The target is a HIT domain-containing protein from an Actinomycetes bacterium.

Target sequence: MPSEPEDCLFCGLVADGDHVASADGFVAIRDINPLSDTHLLVLPERHVDTFKDIDAFPDEEAGRMLRFVAETARAVGLEDYRVLVNVGAGAGQTIFHLHWHVLGGRVDAGRVATALADVKG

Starting nanobody, numbered sequentially along the chain: DVQLVESGGGLVQPGGSLRLSCAASGRTSSIYFMGWFRQAPGKAREFVVAITKTGFILDAVSLEGRFTISRDNAKNTVYLQINSLRPEDTAVYYCASSDSGDFINLRGSKPYDYWGQGTLVTVSS

All structures and binding effects described here are predicted by computation, not measured in a laboratory.

## Candidate 1

What consequence would you predict from p.Thr54Asn + p.Asn105Thr for target engagement?

Prediction: Probably much weaker engagement, so the starting design remains the running best. The binder's Thr54, in CDR2, grazes target Glu71, while its Asn105, in CDR3, rests against target Gly77. Branched threonine may fit poorly against that loop, but the candidate has no reliable pose to show which mutation matters.

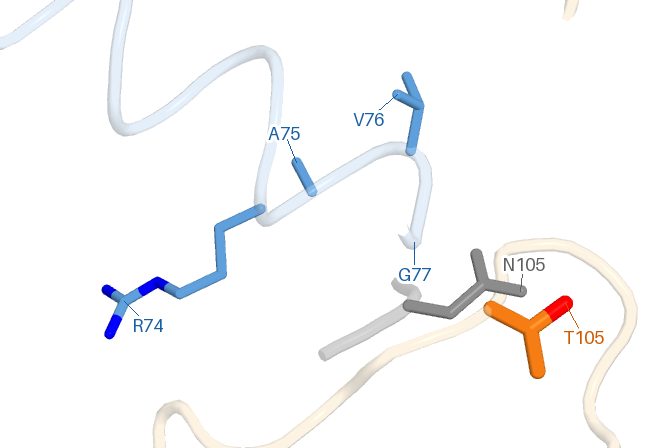
p.Asn105Thr is overlaid on the earlier pose near target Arg74 to Gly77, with the old side chain gray, the new one orange and target residues blue. Here and below, any dashes link polar atoms that lie close in one sampled model; a bond that most other predictions lack is treated as absent in the text.

## Candidate 2

Gain, loss or no change from p.Asp59Val + p.Phe103Asn?

Prediction: A large loss, and both mutations are dropped. Binder Asp59 forms a backbone hydrogen bond with Val20 in a target strand, which valine could in principle keep. Binder Phe103 covers Arg74 and Ala75 on a target helix, and small, polar asparagine may offer too little surface there. The new contacts are uncertain.

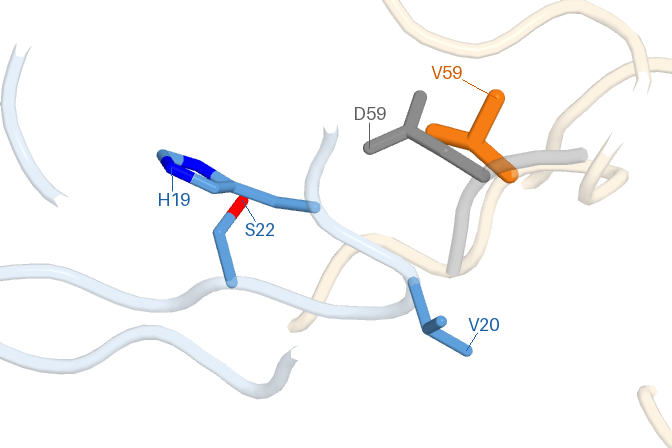
p.Asp59Val is shown beside target His19, Val20 and Ser22.

## Candidate 3

How would you summarise the binding consequence of p.Gly55Gln + p.Arg107Pro?

Prediction: Greatly reduced binding, with no dependable pose, so neither is kept. Binder Gly55 skims target Ser22 and Ala23, where glutamine might be crowded. Binder Arg107 lies against target Val76 and hydrogen-bonds to its backbone. Proline has less reach and restricts the backbone, which could distort CDR3.

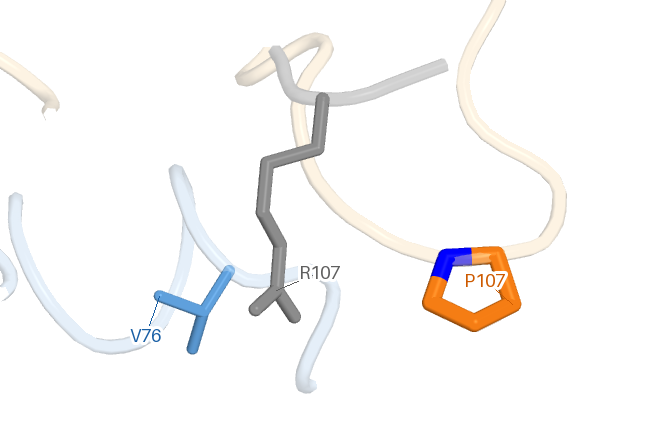
p.Arg107Pro is overlaid on the earlier pose beside target Val76.

## Candidate 4

Might the p.Tyr32Phe + p.Thr54Ser candidate be expected to bind the target more poorly?

Prediction: Yes, far poorer binding is expected, and the running best stands. Binder Tyr32, in CDR1, and Thr54 only brush target Glu71. One loses a hydroxyl and the other a methyl group. These marginal contacts do not explain why the model can no longer place the binder.

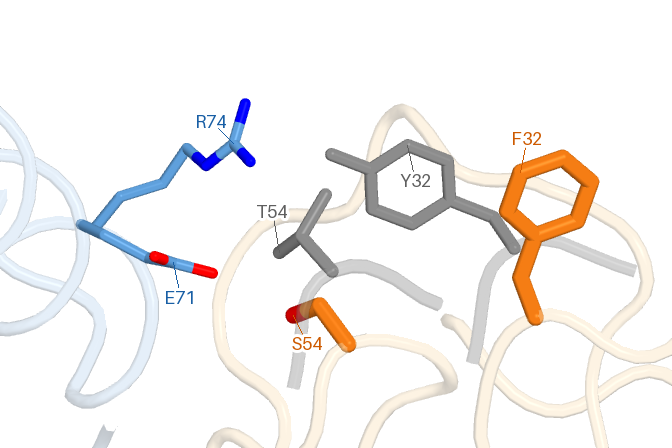
p.Thr54Ser + p.Tyr32Phe is shown near target Glu71 and Arg74.

## Candidate 5

Would you estimate that p.Leu106Tyr + p.Arg107Tyr improves, impairs or maintains binding?

Prediction: Likely impairs it severely, so the pair is set aside. Binder Leu106 meets target Ala75 through both packing and a backbone hydrogen bond, and Arg107 holds neighbouring target Val76. A bulky ring at 106 could disturb that close approach, although without a settled pose neither tyrosine can be singled out.

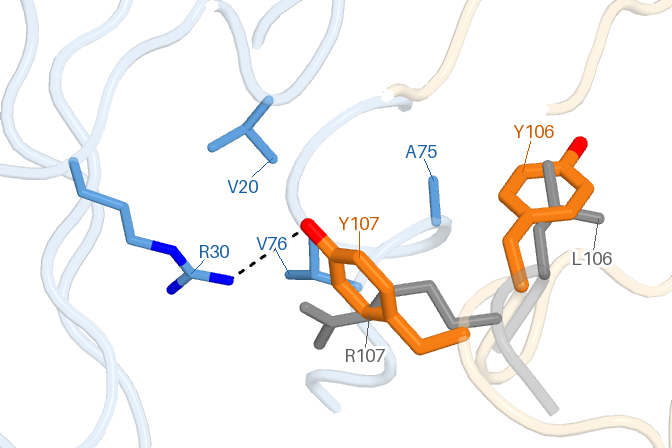
p.Arg107Tyr + p.Leu106Tyr is shown with target Val20, Arg30, Ala75 and Val76.

## Candidate 6

What does p.Tyr32Leu + p.Thr52Leu mean for target engagement?

Prediction: Probably weaker engagement, and the starting design stays ahead. Binder Tyr32 and Thr52, in CDR2, both sit at the fringe of target Glu71. Two leucines remove hydroxyls near a charged side chain, but the original contacts are too faint, and the new pose too uncertain, to establish a cause.

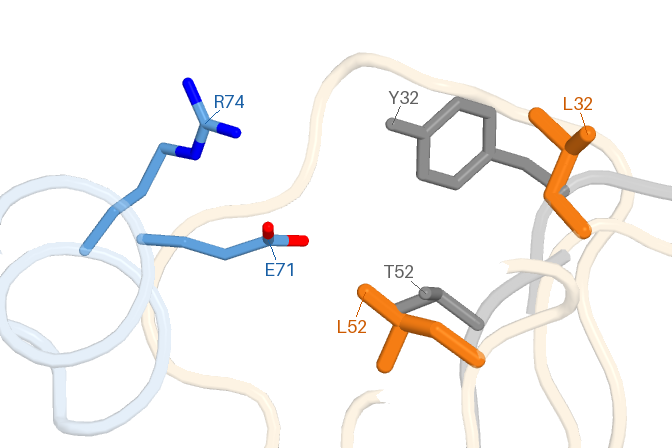
p.Thr52Leu + p.Tyr32Leu is shown near target Glu71 and Arg74.

## Candidate 7

Does p.Tyr32Lys + p.Thr54Ala + p.Leu58Met + p.Gly101Asp bring gain, loss or no change?

Prediction: A heavy loss, and all four are discarded. Beyond the two light contacts with target Glu71, this alters binder Leu58, which packs against target Val20 and Ala75, and binder Gly101, whose backbone hydrogen-bonds to target Arg74. Methionine may fit less snugly, or aspartate may reshape CDR3, but no trustworthy pose emerges.

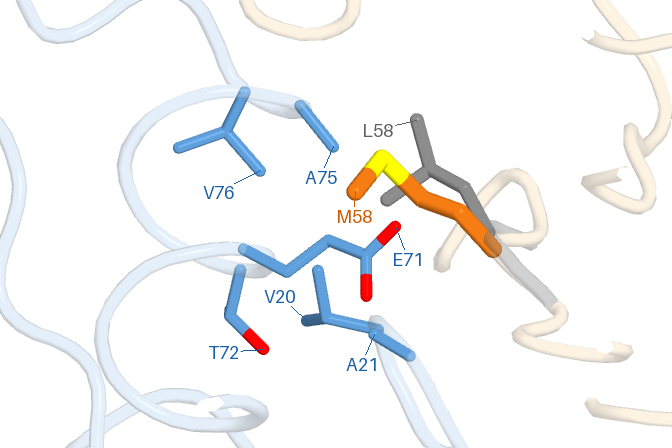
p.Leu58Met is overlaid on the earlier pose among target Val20, Ala21, Ala75 and Val76.

## Candidate 8

In summary, how does p.Tyr32Gly + p.Leu58Lys affect binding?

Prediction: Sharply reduced binding, leaving the running best unchanged. Binder Leu58 bridges the nonpolar side chains of target Val20 and Ala75, where burying a lysine charge would plausibly be costly. Glycine at 32 may also loosen CDR1. The candidate's own contacts cannot be assigned.

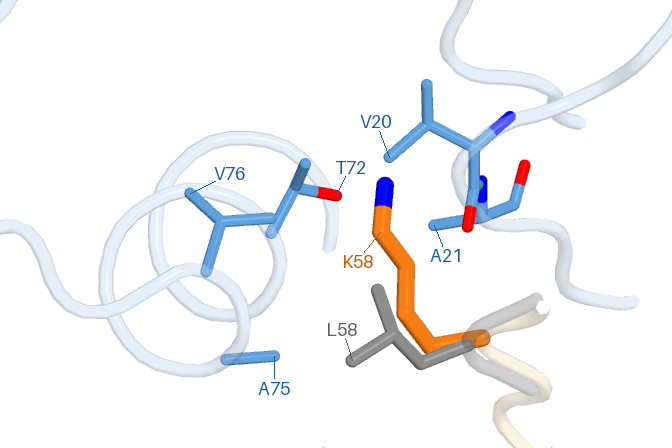
p.Leu58Lys is overlaid on the earlier pose near target Val20 and Ala75.

## Candidate 9

Should p.Tyr32Ala + p.Asn105Trp be expected to bind more poorly?

Prediction: Yes, much more poorly, and neither mutation goes forward. Alanine removes the binder ring that grazes target Glu71. Tryptophan puts a large ring system where binder Asn105 nestles against target Gly77, perhaps pushing CDR3 away. The pose is too uncertain to confirm this.

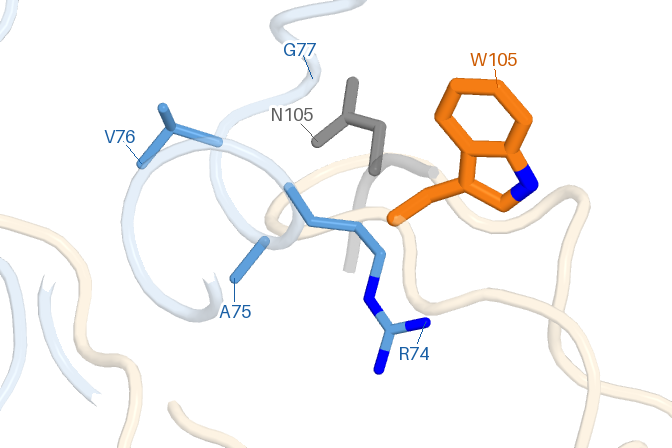
p.Asn105Trp is overlaid on the earlier pose beside target Arg74 to Gly77.

## Candidate 10

Is p.Phe56Met + p.Asn105Tyr likely to improve, impair or maintain binding?

Prediction: Likely impairs it greatly, with no credible pose, so both are dropped. Binder Phe56, in CDR2, fills a patch between strand and helix, formed by target Ala21, Phe68, Glu71, Thr72 and Ala75. Flexible methionine may not reproduce that broad, flat contact, while tyrosine again adds bulk beside target Gly77.

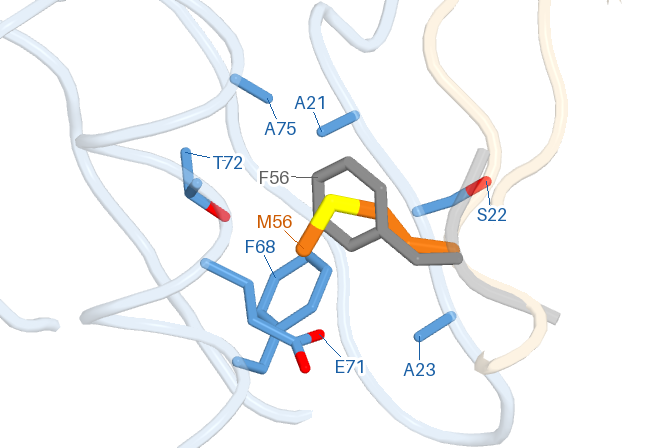
p.Phe56Met is shown among target Ala21, Phe68, Glu71, Thr72 and Ala75.

## Candidate 11

What would you predict for target engagement with p.Tyr32Asn + p.Ile104Phe?

Prediction: Probably much stronger engagement, and this becomes the running best. Where binder Ile104 touches only target Gly77, Phe104 also lies against target Arg74. Binder Asp102 gains a salt bridge to that arginine, while binder Phe103 stops packing on it. Asn32 makes no lasting target contact. The broader ring and new charge pair plausibly explain the gain, though neither mutation is tested alone.

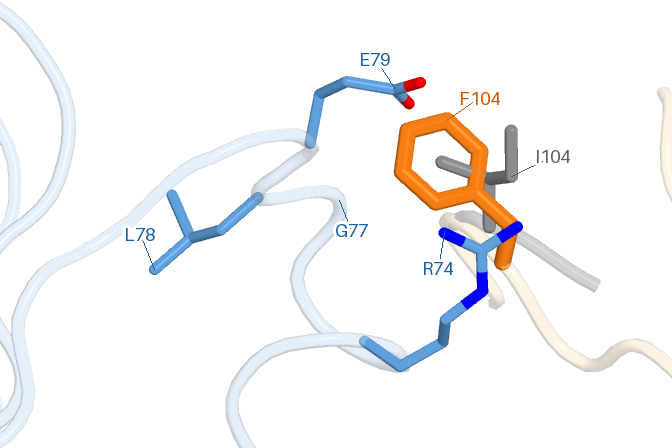
p.Ile104Phe is shown with target Arg74, Gly77, Leu78 and Glu79.

## Candidate 12

Gain, loss or no change from p.Ile57Leu + p.Leu58Val + p.Asp102Val + p.Asn105Arg?

Prediction: A large loss, so candidate 11 holds its place. Valine at binder position 102 cannot form the salt bridge with target Arg74. Arginine at 105 brings a like charge close to it, where Asn105 makes a backbone hydrogen bond. In CDR2, binder Ile57 pairs with the backbone of target Ser22, and shortening Leu58 may leave a gap. With no clear pose, any of these could contribute.

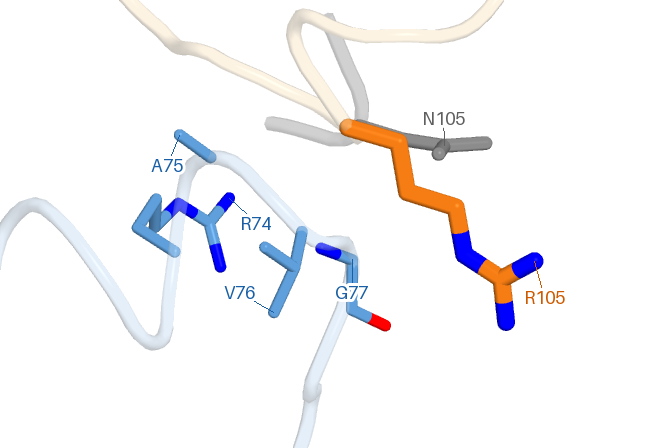
p.Asn105Arg is overlaid on the earlier pose near target Arg74 to Gly77.

## Candidate 13

How would you sum up the effect of p.Phe56His + p.Phe104Leu on binding?

Prediction: Greatly reduced binding, and both phenylalanines stay. Histidine offers a smaller, more polar ring to the patch around target Phe68. Leucine lacks the flat face that binder Phe104 presents to target Arg74 and Gly77. Poorer packing at either site is plausible, but the new contacts are unresolved.

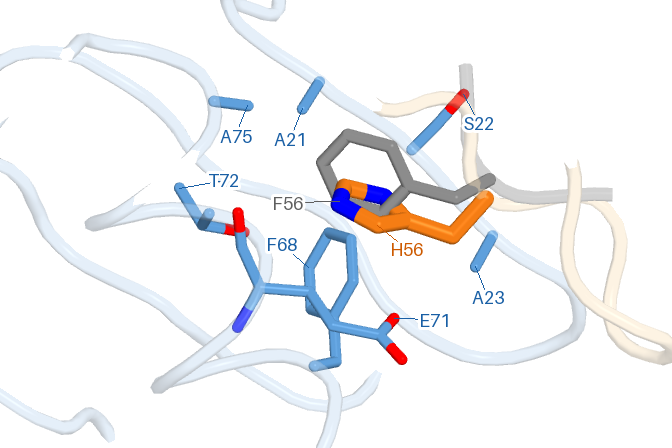
p.Phe56His is shown among target Ala21, Phe68, Glu71, Thr72 and Ala75.

## Candidate 14

Might p.Ile57Pro + p.Leu58Val + p.Asp59Gly + p.Phe103Tyr bind the target more poorly?

Prediction: Yes, far poorer binding is expected, and the set is rejected. Binder residues 57 and 59 pair with the backbone of target Ser22 and Val20. Proline cannot donate a backbone hydrogen bond, glycine adds flexibility and valine shortens the side chain between them, so this pairing may fail. Binder Phe103, now against target Glu71 and Ala75, gains a hydroxyl whose effect cannot be judged without a reliable pose.

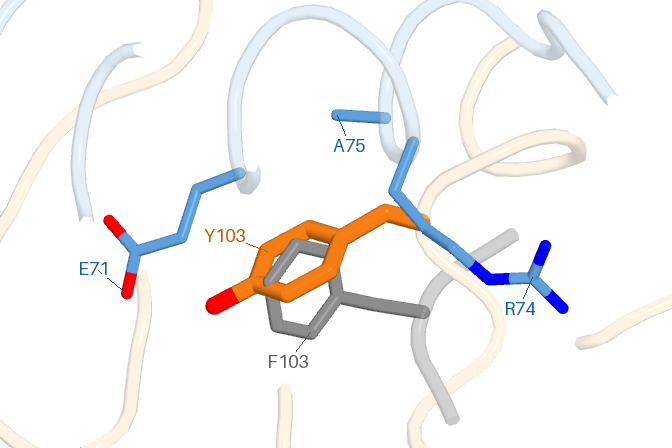
p.Phe103Tyr is overlaid on the earlier pose near target Glu71, Arg74 and Ala75.

## Candidate 15

By your estimate, does p.Gly55Ser + p.Phe56Ile improve, impair or maintain binding?

Prediction: Likely impairs it severely, so candidate 11 remains the running best. Serine adds a side chain close to target Ser22 and Ala23. Isoleucine keeps binder position 56 hydrophobic, but its branched shape may cover less of the patch around target Phe68. The model finds no convincing placement.

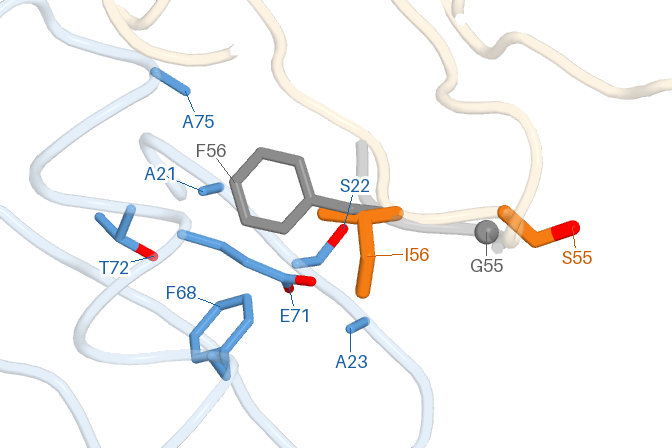
p.Phe56Ile + p.Gly55Ser is overlaid on the earlier pose near target Ser22, Ala23 and Phe68.

## Candidate 16

What consequence does p.Phe56Ile + p.Asn105Ser have for target engagement?

Prediction: Probably much weaker engagement, again without a firm pose, and neither is retained. Serine could keep binder Asn105's backbone bond to target Arg74, but offers less surface to target Gly77. Every replacement of binder Phe56 accompanies a large loss, suggesting that its ring matters, although a second mutation is always present.

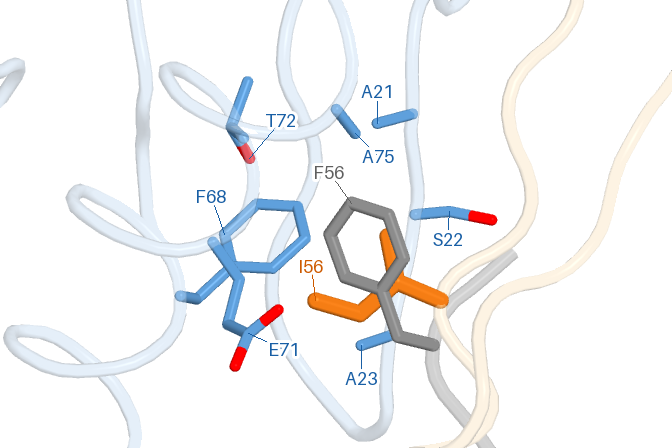
p.Phe56Ile is shown among target Ala21, Phe68, Glu71, Thr72 and Ala75.

## Candidate 17

Is p.Phe103Tyr + p.Gly108Asp a gain, a loss or no change?

Prediction: A gain, making this the running best. Binder Tyr103 keeps the packing against target Glu71 but gives up target Ala75. CDR3 position 108 has no persistent target contact before or after, so the contacts do not explain the improvement. Tolerance of Tyr103 here suggests that candidate 14 suffers from its CDR2 mutations.

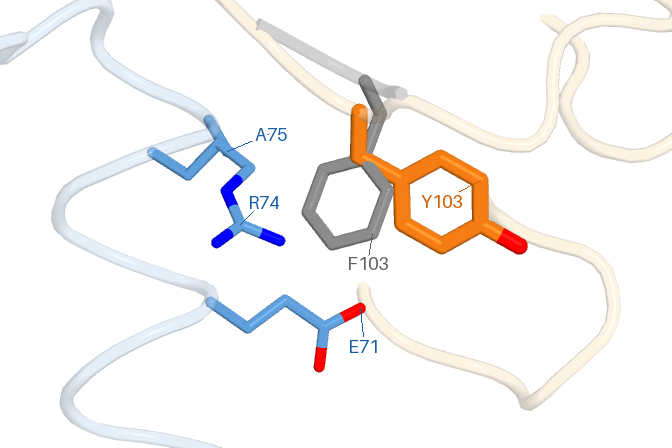
p.Phe103Tyr is shown beside target Glu71, Arg74 and Ala75.

## Candidate 18

How would you summarise binding after p.Phe33Tyr + p.Asp59Trp + p.Arg107Tyr + p.Ser109Glu?

Prediction: Enhanced binding, and all four are carried forward. Binder Trp59 preserves the backbone hydrogen bond with target Val20. Binder Tyr107 still packs against target Val76 but loses arginine's hydrogen bond, which therefore seems dispensable. Positions 33, in CDR1, and 109, in CDR3, make no steady target contact in either form. No new contact at these positions accounts for the gain. The result does point toward p.Leu106Tyr as the liability in candidate 5, though the background differs.

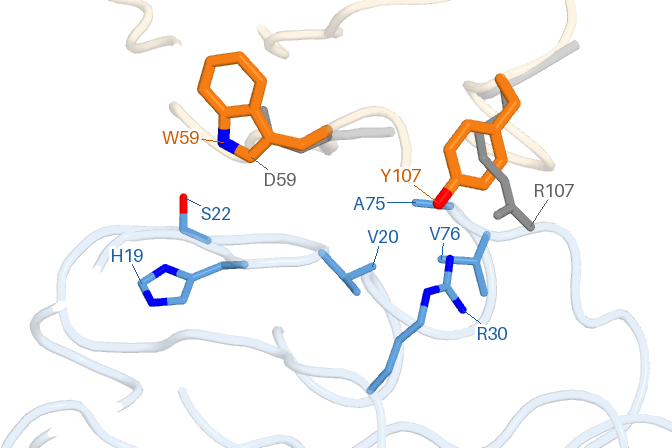
p.Arg107Tyr + p.Asp59Trp is shown with target Val20, Arg30, Ala75 and Val76.

## What the target favors

Candidate 18 is the overall best. It combines the mutations of candidates 11, 17 and 18, has a confidently modelled interface and is predicted to bind far better than the starting design.

Final sequence: DVQLVESGGGLVQPGGSLRLSCAASGRTSSINYMGWFRQAPGKAREFVVAITKTGFILWAVSLEGRFTISRDNAKNTVYLQINSLRPEDTAVYYCASSDSGDYFNLYDEKPYDYWGQGTLVTVSS

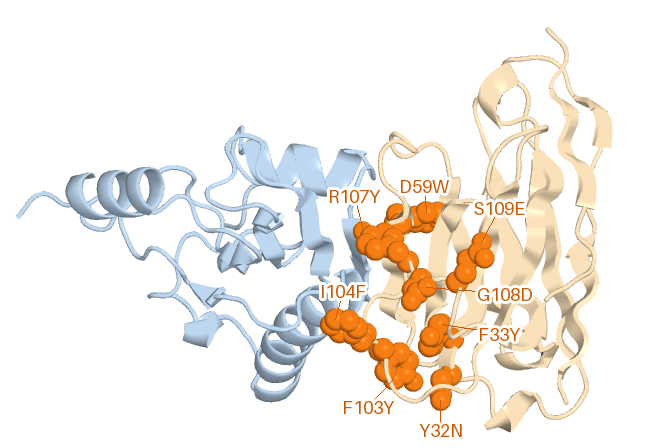
The final complex shows the target in pale blue, the binder in pale orange and the side chains changed from the start as orange spheres.

In CDR2, the predictions favor phenylalanine at binder position 56, filling the patch around target Phe68, and leucine at 58, spanning target Val20 and Ala75. Positions 57 and 59 need backbones able to pair with target Ser22 and Val20, a role filled by isoleucine at 57 and by either aspartate or tryptophan at 59.

In CDR3, they favor an acidic side chain at binder position 102 for target Arg74, and an aromatic ring at 104, which in the final model covers target Arg74, Gly77, Leu78 and Glu79. Binder Asn105 and Leu106 secure the end of the helix through backbone hydrogen bonds to target Arg74 and Ala75, while arginine or tyrosine at 107 packs against target Val76.

Since every candidate combines mutations, the cautions are inferences. The predictions argue against replacing binder Phe56 or Asn105, charging or shortening Leu58, adding bulk at 55 or 106, removing the charge at 102, and placing proline at 57 or 107.